The target was an excisionase family DNA binding protein from Micromonosporaceae, possibly a single domain of it. The site comprised a helical surface of mixed hydrophobic and charged residues, an arginine-rich strand, nearby loops and the C-terminal tail.

Target sequence: METQSQDFVYTVAEAARQLKIGRTAMYELVMSGQVRSVTIGRSRRVPAKCIAEYLTQLLEQPADVPAAA

The starting binder was an antibody Fv: VH: QVQLVQSGAEVKKPGASVKVSCKASGYTYNSGLTHWVRQAPGQGLEWMGTISMSRGYANYAQKFQGRVSMTRDTSTSTVYMELSSLRYEDTAVYYCARFQFLFRVTKNGIITTIRFYWGQGTLVTVSS VL: QSVLTQPASVSGSPGQSITISCTGTSSNADIDDFASWYQQHPGKAPKLMIYEVYKRPSGVSSRFSGSKSGNTASLTISGLQAEDEADYYCFSHDDDDLLVFGGGTKLTVL

Modelled complex:
Amino acid sequence: METQSQDFVYTVAEAARQLKIGRTAMYELVMSGQVRSVTIGRSRRVPAKCIAEYLTQLLEQPADVPAAA
Amino acid sequence: QVQLVQSGAEVKKPGASVKVSCKASGYTYNSGLTHWVRQAPGQGLEWMGTISMSRGYANYAQKFQGRVSMTRDTSTSTVYMELSSLRYEDTAVYYCARFQFLFRVTKNGIITTIRFYWGQGTLVTVSS
Amino acid sequence: QSVLTQPASVSGSPGQSITISCTGTSSNADIDDFASWYQQHPGKAPKLMIYEVYKRPSGVSSRFSGSKSGNTASLTISGLQAEDEADYYCFSHDDDDLLVFGGGTKLTVL
């Protein structure tokens, strides 16, 4: 079993834990589109790739950059 | 500091529609979510939905599906909530609200600071 | 769709501590690390007091604290003051990641 396929997608709560931020903040990031996500039926999932993309964006910015939420 | 300014009070007849605006002024970002919450006289708060300022995607509470439409104009930092087929029980104060998050990347991790802003409210009265 | 249940009212005397509960049903909503609390004085917009169960925004008195146990979130106000008399709402999500308020609790300071 590949680690990527086992951890490929997360719930919003799981995605929040990956970035070590609160669920409220992750909800706002996901629903605003700043962290990309997919919907399967009524279930929202956050691919691990999309979390990594967002973290990269944060690291490329100066400190104190507001999250747009 | 961010300020959310809403359009003025409205009086509508049953069956009509109302469109309430909410403009962010001062320091603001054109991304993030705007929430719409209403409160009927003497009643509690009721979440109606959200709209993404940057993407324009909206997510509505099931109670309002089919009657509510949320849109935005990024050039003016304004969002709109339109409620159609108005009934007497839609008489309420309608609020817009936003979270603002500040992330600080430190050697020990990511630190999050939160602000939450409400508009002043817009009274919509449905009467004949 | 979710139902968050709060008591209709609570009361306390100045200087006391009081606690307001918010319980999600197992079939409609869970209290997890999303829960928040709003204070509303008559005629005013609500104010965020607690988010993510126990976190206070800047400018909110440390007399306000949040906690959870099982599927119940709690807001505790210590050193009760007359200005704390207001309506208090919990806010969380349902099974579909839609958001919902509790019915509200009227706090009276006697």
């Amino acid at each position: 079993m590949e680690t990527q396929s086992q951890d490929f997608v997360y719930t919003v709560a799981e995605a929040a834990r990956q970035l070590k931020i609160g669920r409220t903040a992750m909800y706002e990031l996901v629903m605003s589109g700043q962290v990309r996500s997919v919907t399967i039926g009524r279930s929202r999932r956050v691919p691990a790739k999309c979390i990594a993309e967002y973290l990269t964006q944060l690291l490329e910015q100066p400190a104190d950059v507001p999250a747009a939420a | 500091q961010v300020q959310l300014v809403q359009s003025g009070a409205e009086v509508k007849k049953p069956g009509a529609s109302v469109k309430v605006s909410c403009k962010a002024s001062g320091y603001t970002y054109n991304s993030g979510l705007t929430h719409w919450v209403r409160q009927a006289p003497g009643q509690g708060l009721e979440w109606m939905g959200t709209i993404s300022m940057s993407r324009g995607y909206a997510n509505y509470a099931q109670k309002f599906q089919g009657r509510v439409s949320m849109t935005r104009d990024t050039s003016t930092s304004t969002v709109y909530m339109e409620l159609s087929s108005l009934r007497y029980e839609d008489t309420a104060v309608y609020y817009c609200a936003r979270f603002q998050f500040l992330f600080r990347v430190t050697k020990n991790g990511i630190i999050t600071t939160i602000r939450f802003y409400w508009g002043q409210g817009t009274l919509v009265t449905v009467s004949s | 769709q979710s139902v968050l249940t709060q008591p209709a009212s609570v009361s306390g005397s100045p200087g006391q501590s009081i606690t307001i509960s918010c319980t999600g049903t197992s079939s409609n909503a869970d209290i997890d690390d999303f829960a928040s609390w709003y204070q509303q004085h008559p005629g005013k917009a609500p104010k965020l007091m607690i988010y993510e169960v126990y976190k206070r925004p800047s400018g909110v008195s440390s007399r306000f604290s949040g906690s959870k146990s099982g599927n119940t979130a709690s807001l505790t106000i210590s050193g009760l003051q007359a200005e704390d008399e207001a309506d208090y709402y919990c806010f969380s999500h349902d099974d579909d990641d839609l958001l919902v308020f509790g019915g509200g609790t009227k706090l009276t300071v006697l």

Numbering is sequential along each chain, and binder residues are marked VH or VL. All structures and binding effects were computational predictions, with no experimental measurement behind them. Each step mutated the incumbent, the best design so far.

## Step 1: CDR-L2

VL E52H was predicted to bind worse than the start and was dropped. It replaced a negative charge with a largely neutral ring, but neither design docked reliably, so contacts could not explain the loss.

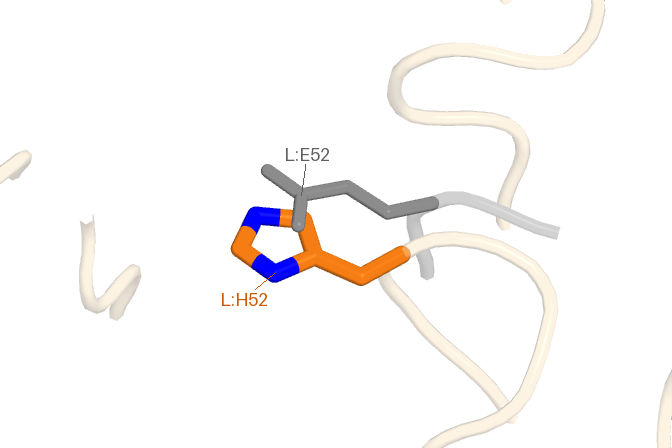
VL E52H, with the old binder overlaid on the new pose and no target residue near enough to draw; close-ups show old side chains in gray, new in orange and target residues in blue. Throughout, dashed lines are the polar contacts of just the one model drawn; the discussion ignores those that don't recur across predictions.

## Step 2: CDR-H1

VH S31I was predicted to be neutral, and the start remained the incumbent. Trading a small hydroxyl side chain for a branched hydrocarbon left the binding mode unresolved.

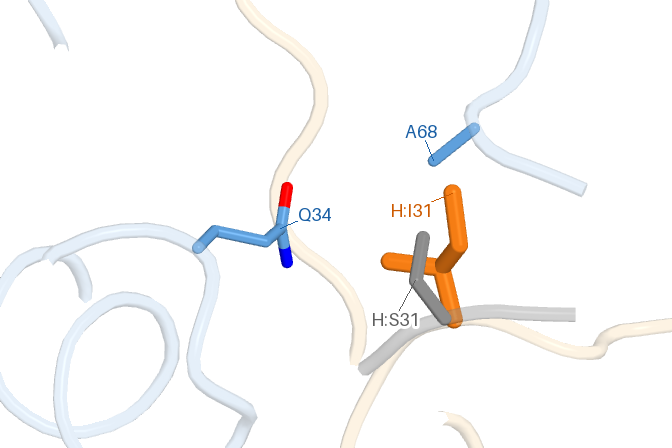
VH S31I with target Q34 and A68.

## Step 3: Across the VH loops

VH S31D + Y57L + F101L underperformed in silico and was discarded. It added an acid and replaced two aromatic rings with leucine, with no dependable pose to interpret.

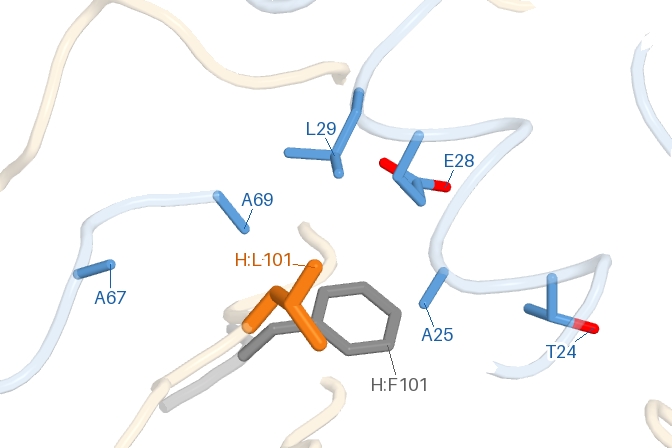
VH F101L with target T24, A25, E28 and L29.

## Step 4: CDR-H2 and CDR-H3

VH S52T + F99L + F101W was computed to be unfavorable, so the start stayed. The mutations redistributed bulk within the loops, but the docking remained too uncertain to suggest a cause.

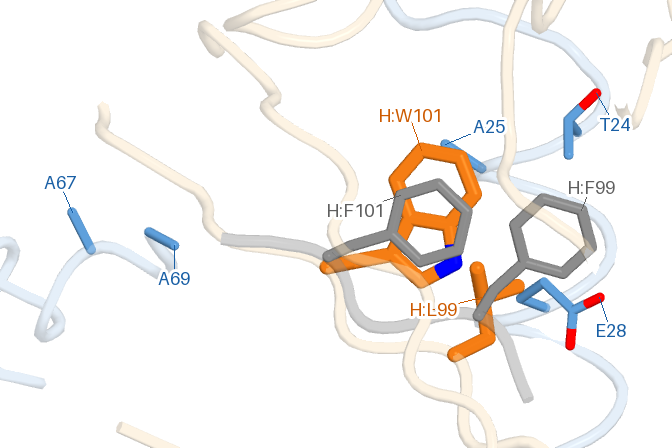
VH F99L + F101W with target T24, A25 and E28.

## Step 5: CDR-H1, CDR-H3 and CDR-L1

VH G32N + VH F103M + VL F34D was predicted to bind far better and became the incumbent. A credible pose now emerged. VL D34 lay against target G22, R23 and T24, hydrogen bonding to the backbone of R23 and T24 and to the T24 side chain. Aspartate suits the start of a helix, where exposed backbone amides need an acceptor.

The flexible VH M103 rested on target I21 and A67, while VH N32 only grazed target A68 and A69. The aspartate offered a plausible anchor, although no mutation was tested alone.

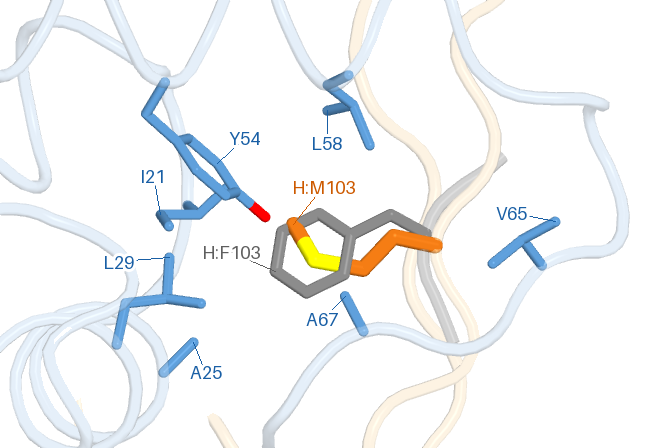
VH F103M with target I21, Y54, L58 and A67.

## Step 6: CDR-H2

VH R55N was predicted to boost binding and was carried forward. The arginine had leaned on target G33, whereas asparagine hydrogen bonded to the backbone of target M31. A short amide probably fitted this helix end better, outweighing the loss of VL D34's packing against target T24.

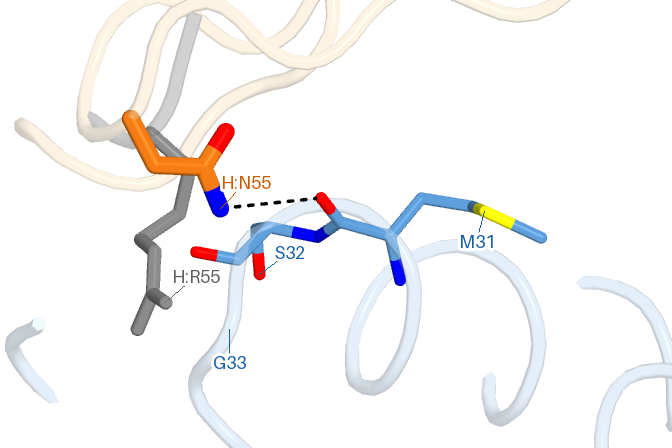
VH R55N with target M31, S32 and G33.

## Step 7: CDR-H3, CDR-L1 and CDR-L3

VH F101A + VL D34W + VL L98N was predicted to be strongly deleterious and was rejected. No reliable pose survived. Alanine removed the ring that had covered target T24, A25 and E28, and tryptophan could not accept the hydrogen bonds from target R23 and T24. Either loss might have sufficed; VL L98 had made no consistent contact.

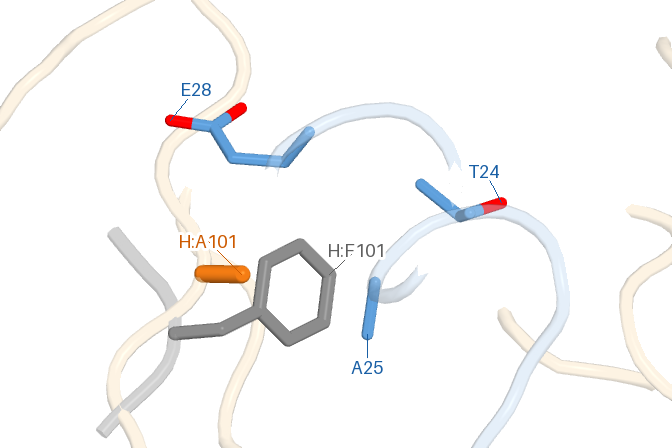
VH F101A with target T24, A25 and E28.

## Step 8: CDR-H2 and CDR-H3

VH S54R + Y57L + Q100D + V105I outperformed the incumbent in silico and replaced it. VH R54 kept serine's hydrogen bond to the target S32 backbone, added one to the G33 backbone and lay along target S32 and Q34. VH L57 gave up tyrosine's faint contacts with target M31 and R44, and VH position 100 had no steady partner before or after. VH I105 retained target L58 but lost L59.

Elsewhere, VH G26 and T28 formed backbone-to-backbone hydrogen bonds with target A69 and A67, respectively, and VH Y29 met target D64. Arginine's reach and this hold on the tail may have outweighed lost hydrogen bonds to target Y27 and E28, but the credit could not be divided.

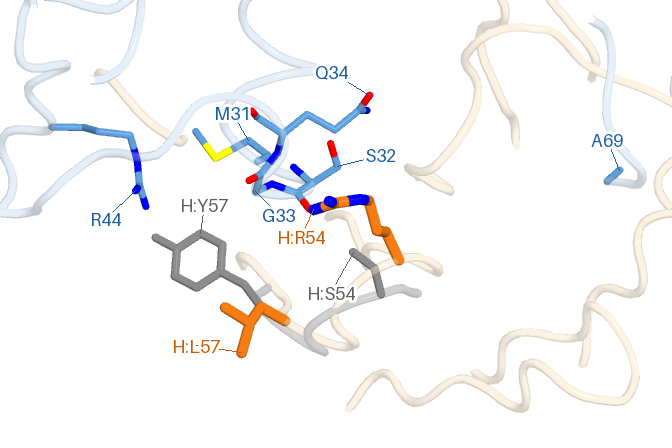
VH S54R + Y57L with target M31, S32, G33, Q34 and R44.

## Step 9: CDR-H1, CDR-H2 and CDR-L1

VH G26P + VH Y27H + VH T50M + VL D33R was predicted to diminish binding and was set aside. VH P26 lost the bond to target A69, and VH H27 lost tyrosine's packing on target A67 and A68. Proline restricts the backbone and lacks an amide hydrogen, which may have disturbed pairing with the tail.

In the shifted pose, VH M50 packed against target Y27 and M31, where threonine had only brushed Y27, and VL R33 stayed marginal beside target R23. The added packing apparently did not compensate.

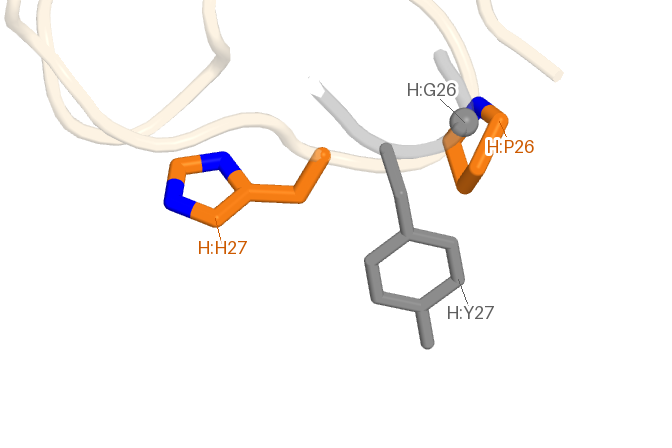
VH G26P + Y27H, with the old binder overlaid on the new pose and no target residue near enough to draw.

## Step 10: CDR-H1, CDR-H3 and CDR-L3

VH L33R + VH N108W + VH I110V + VL D96R was computed to be highly unfavorable and was not kept. The complex lost its defined pose. VL D96 had bonded to the target R44 backbone and formed a salt bridge with R45, so reversing its charge probably caused repulsion.

VH L33R put a charge where leucine had nestled among target Y27, E28, M31 and S32. VH I110V shortened a side chain resting on target L19 and I21, while VH N108 had scarcely reached target K20.

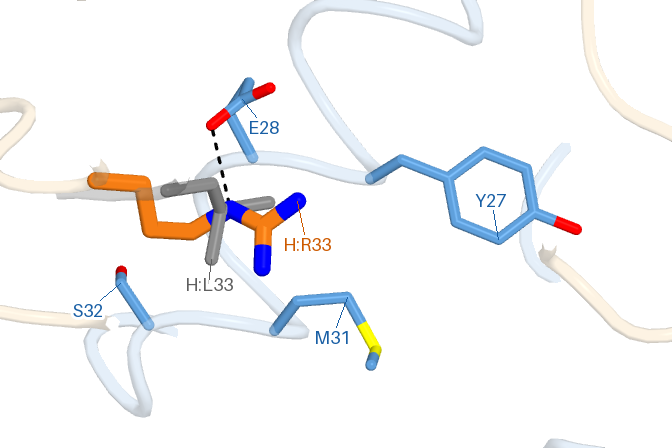
VH L33R with target Y27, E28, M31 and S32.

## Step 11: CDR-L3

VL D97L was predicted to bind worse, so the aspartate stayed. Leucine preserved the backbone hydrogen bond to target Y27 and added packing on target Y27 and V30, but forfeited the salt bridge with target R44. VL D34 also lost its bond to the target T24 side chain, though it gained a salt bridge with R23. This single mutation suggested that charge pairing at target R44 was worth more than extra hydrophobic contact.

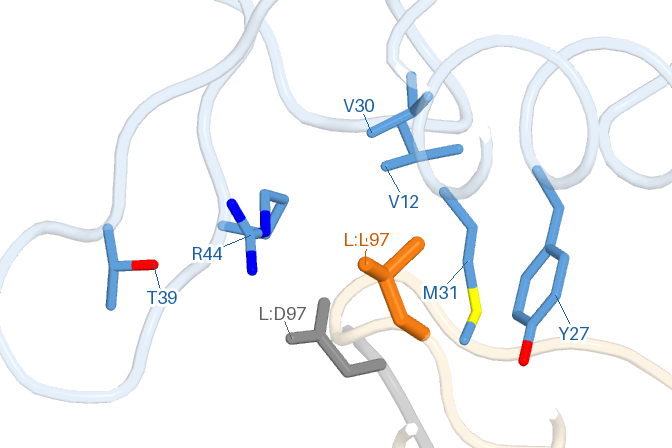
VL D97L with target Y27, V30, M31 and R44.

## Step 12: CDR-H3 and CDR-L3

VH F101L + VL H93L + VL D97L underperformed badly in silico and was discarded. The salt bridge to target R44 vanished again, and VH L101 kept target A25 and L29 but lost E28. VL L93 still touched target R23, with a backbone hydrogen bond replacing histidine's side-chain bond. Pairing with the tail also broke. The larger loss than with VL D97L alone implicated one or both added mutations.

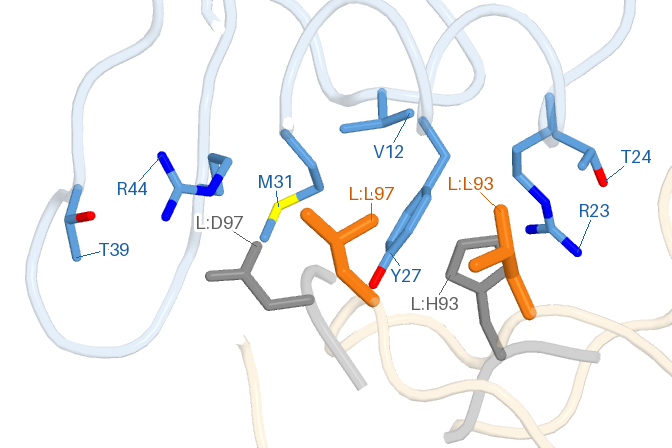
VL H93L + D97L with target V12, R23, Y27 and R44.

## Step 13: The VH loops and CDR-L1

VH H35F + VH S52G + VH T112A + VL D34F was predicted to bind far worse, leaving the incumbent in place. No trustworthy pose remained. The three VH residues had made only glancing contacts, whereas VL D34 had hydrogen bonded to target T24. Every design with an aromatic residue at VL position 34 lacked a reliable pose, which supported, without proving, an anchoring role for aspartate.

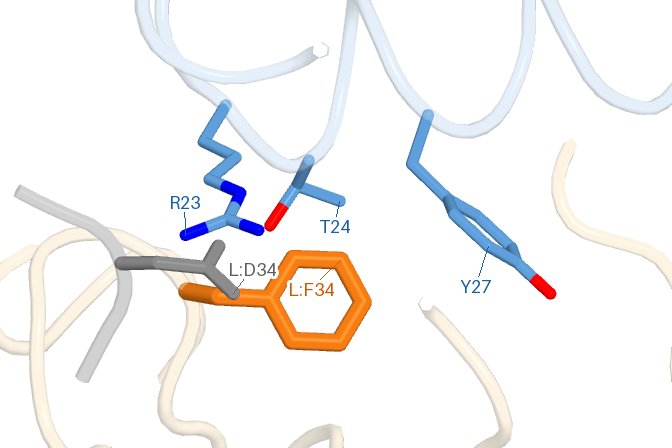
VL D34F with target R23, T24 and Y27.

## Step 14: The first and third loops of both chains

VH Y27D + VH F101I + VL D30Y + VL L99F was predicted to diminish binding sharply and was dropped. VH D27 lost target A67 and A68, and VH I101 no longer reached target L29. VL Y30 merely skimmed target R23, as aspartate had, while VL F99 added target T24 to its Y27 contact. The pose moved and the backbone bonds to the tail disappeared, perhaps because an acid was a poor partner for the tail's alanines.

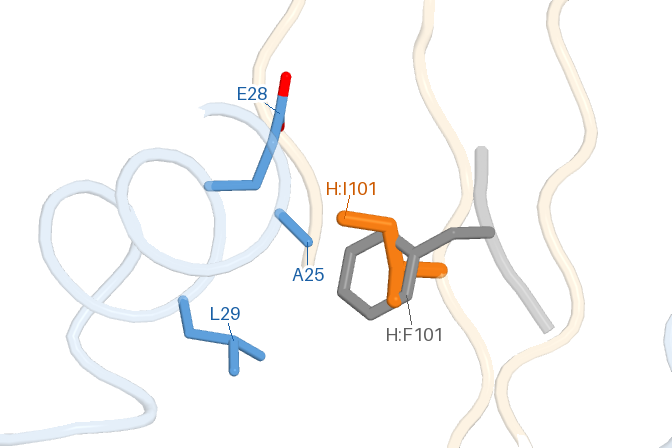
VH F101I with target A25, E28 and L29.

## Step 15: CDR-H3 and CDR-L1

VH F101L + VH M103A + VL D33S was predicted to be deleterious and was rejected. VH L101 again lost target E28, and VH A103 only brushed target Y54 and L58, where methionine had packed against Y54. VL S33 remained peripheral near target R23. The smaller CDR-H3 side chains probably covered the helical surface less well, and some tail contacts were lost too.

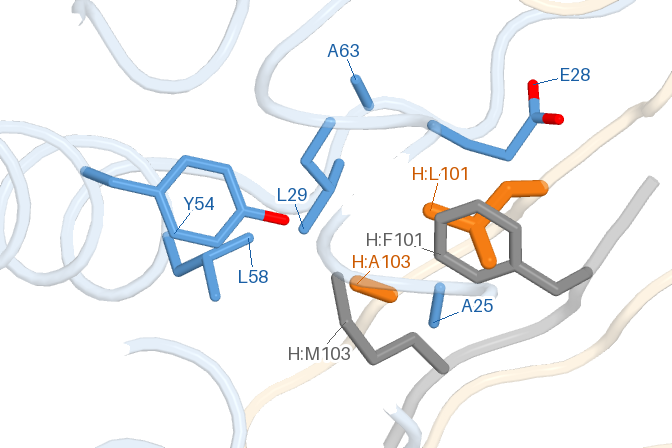
VH F101L + M103A with target A25, E28, L29, Y54 and L58.

## Step 16: CDR-H1 and CDR-L1

VH Y29W + VH N30F + VH N32K + VL D32G was computed to be very unfavorable and was not adopted. VH Y29 had lain along target D64, V65 and P66; tryptophan met A67 instead, and the previously marginal VH position 30 now packed on target V65. VH K32 traded contact with target S32 for a salt bridge to D64, while VL G32 lost the salt bridge to target R17. That loss and broken backbone pairing with the tail plausibly outweighed the new contacts.

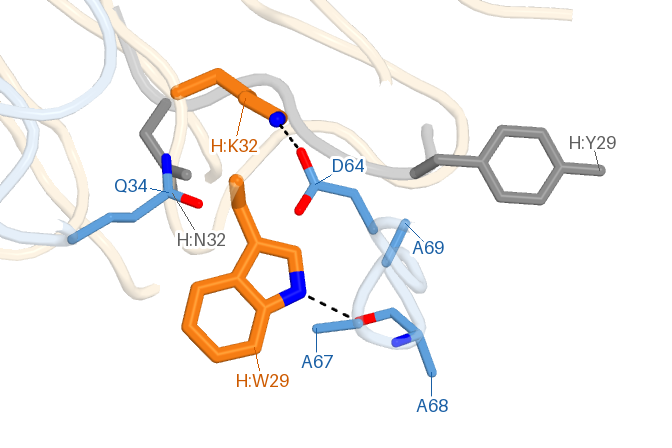
VH Y29W + N32K with target Q34, D64 and A67, the old binder overlaid on the new pose.

## What the predictions favored

The best design came from step 8 and carried VH G32N + S54R + R55N + Y57L + Q100D + F103M + V105I with VL F34D. It was predicted to bind far better than the start, with moderate confidence in the modelled interface.

Final sequence: VH: QVQLVQSGAEVKKPGASVKVSCKASGYTYNSNLTHWVRQAPGQGLEWMGTISMRNGLANYAQKFQGRVSMTRDTSTSTVYMELSSLRYEDTAVYYCARFDFLMRITKNGIITTIRFYWGQGTLVTVSS VL: QSVLTQPASVSGSPGQSITISCTGTSSNADIDDDASWYQQHPGKAPKLMIYEVYKRPSGVSSRFSGSKSGNTASLTISGLQAEDEADYYCFSHDDDDLLVFGGGTKLTVL

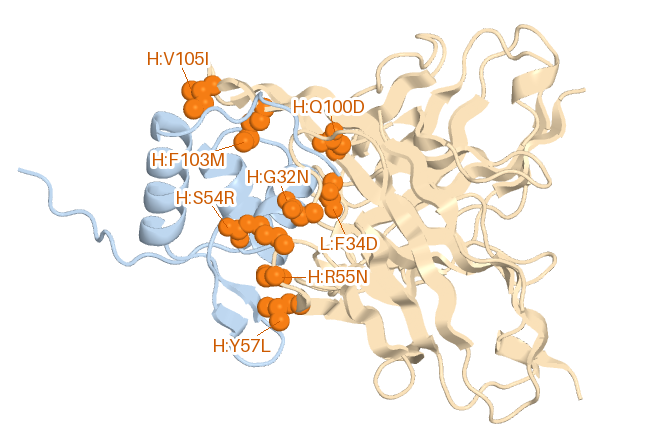
The final complex, with the target in pale blue, the binder in pale orange and side chains that differ from the start as orange spheres.

The predictions favored a largely acidic VL surface: D34 at the helix start around target R23 and T24, D32 opposite target R17, and D96 and D97 opposite target R45 and R44. VL H93 added a hydrogen bond to target R23.

In VH, they favored hydrophobic L33, F101, M103, I105 and I110 against the helical surface, and hydrogen bond donors R54 and N55 at the backbone around target S32. VH G26 to Y29 held the tail through backbone pairing and tyrosine packing.

They argued against aromatics at VL position 34, removing or reversing the salt-bridging acids, replacing VH F101 and remodelling the tail-binding stretch of CDR-H1. Most of this evidence came from combined mutations; the clearest single-mutation cases with contacts to interpret favored asparagine over arginine at VH position 55 and aspartate over leucine at VL position 97.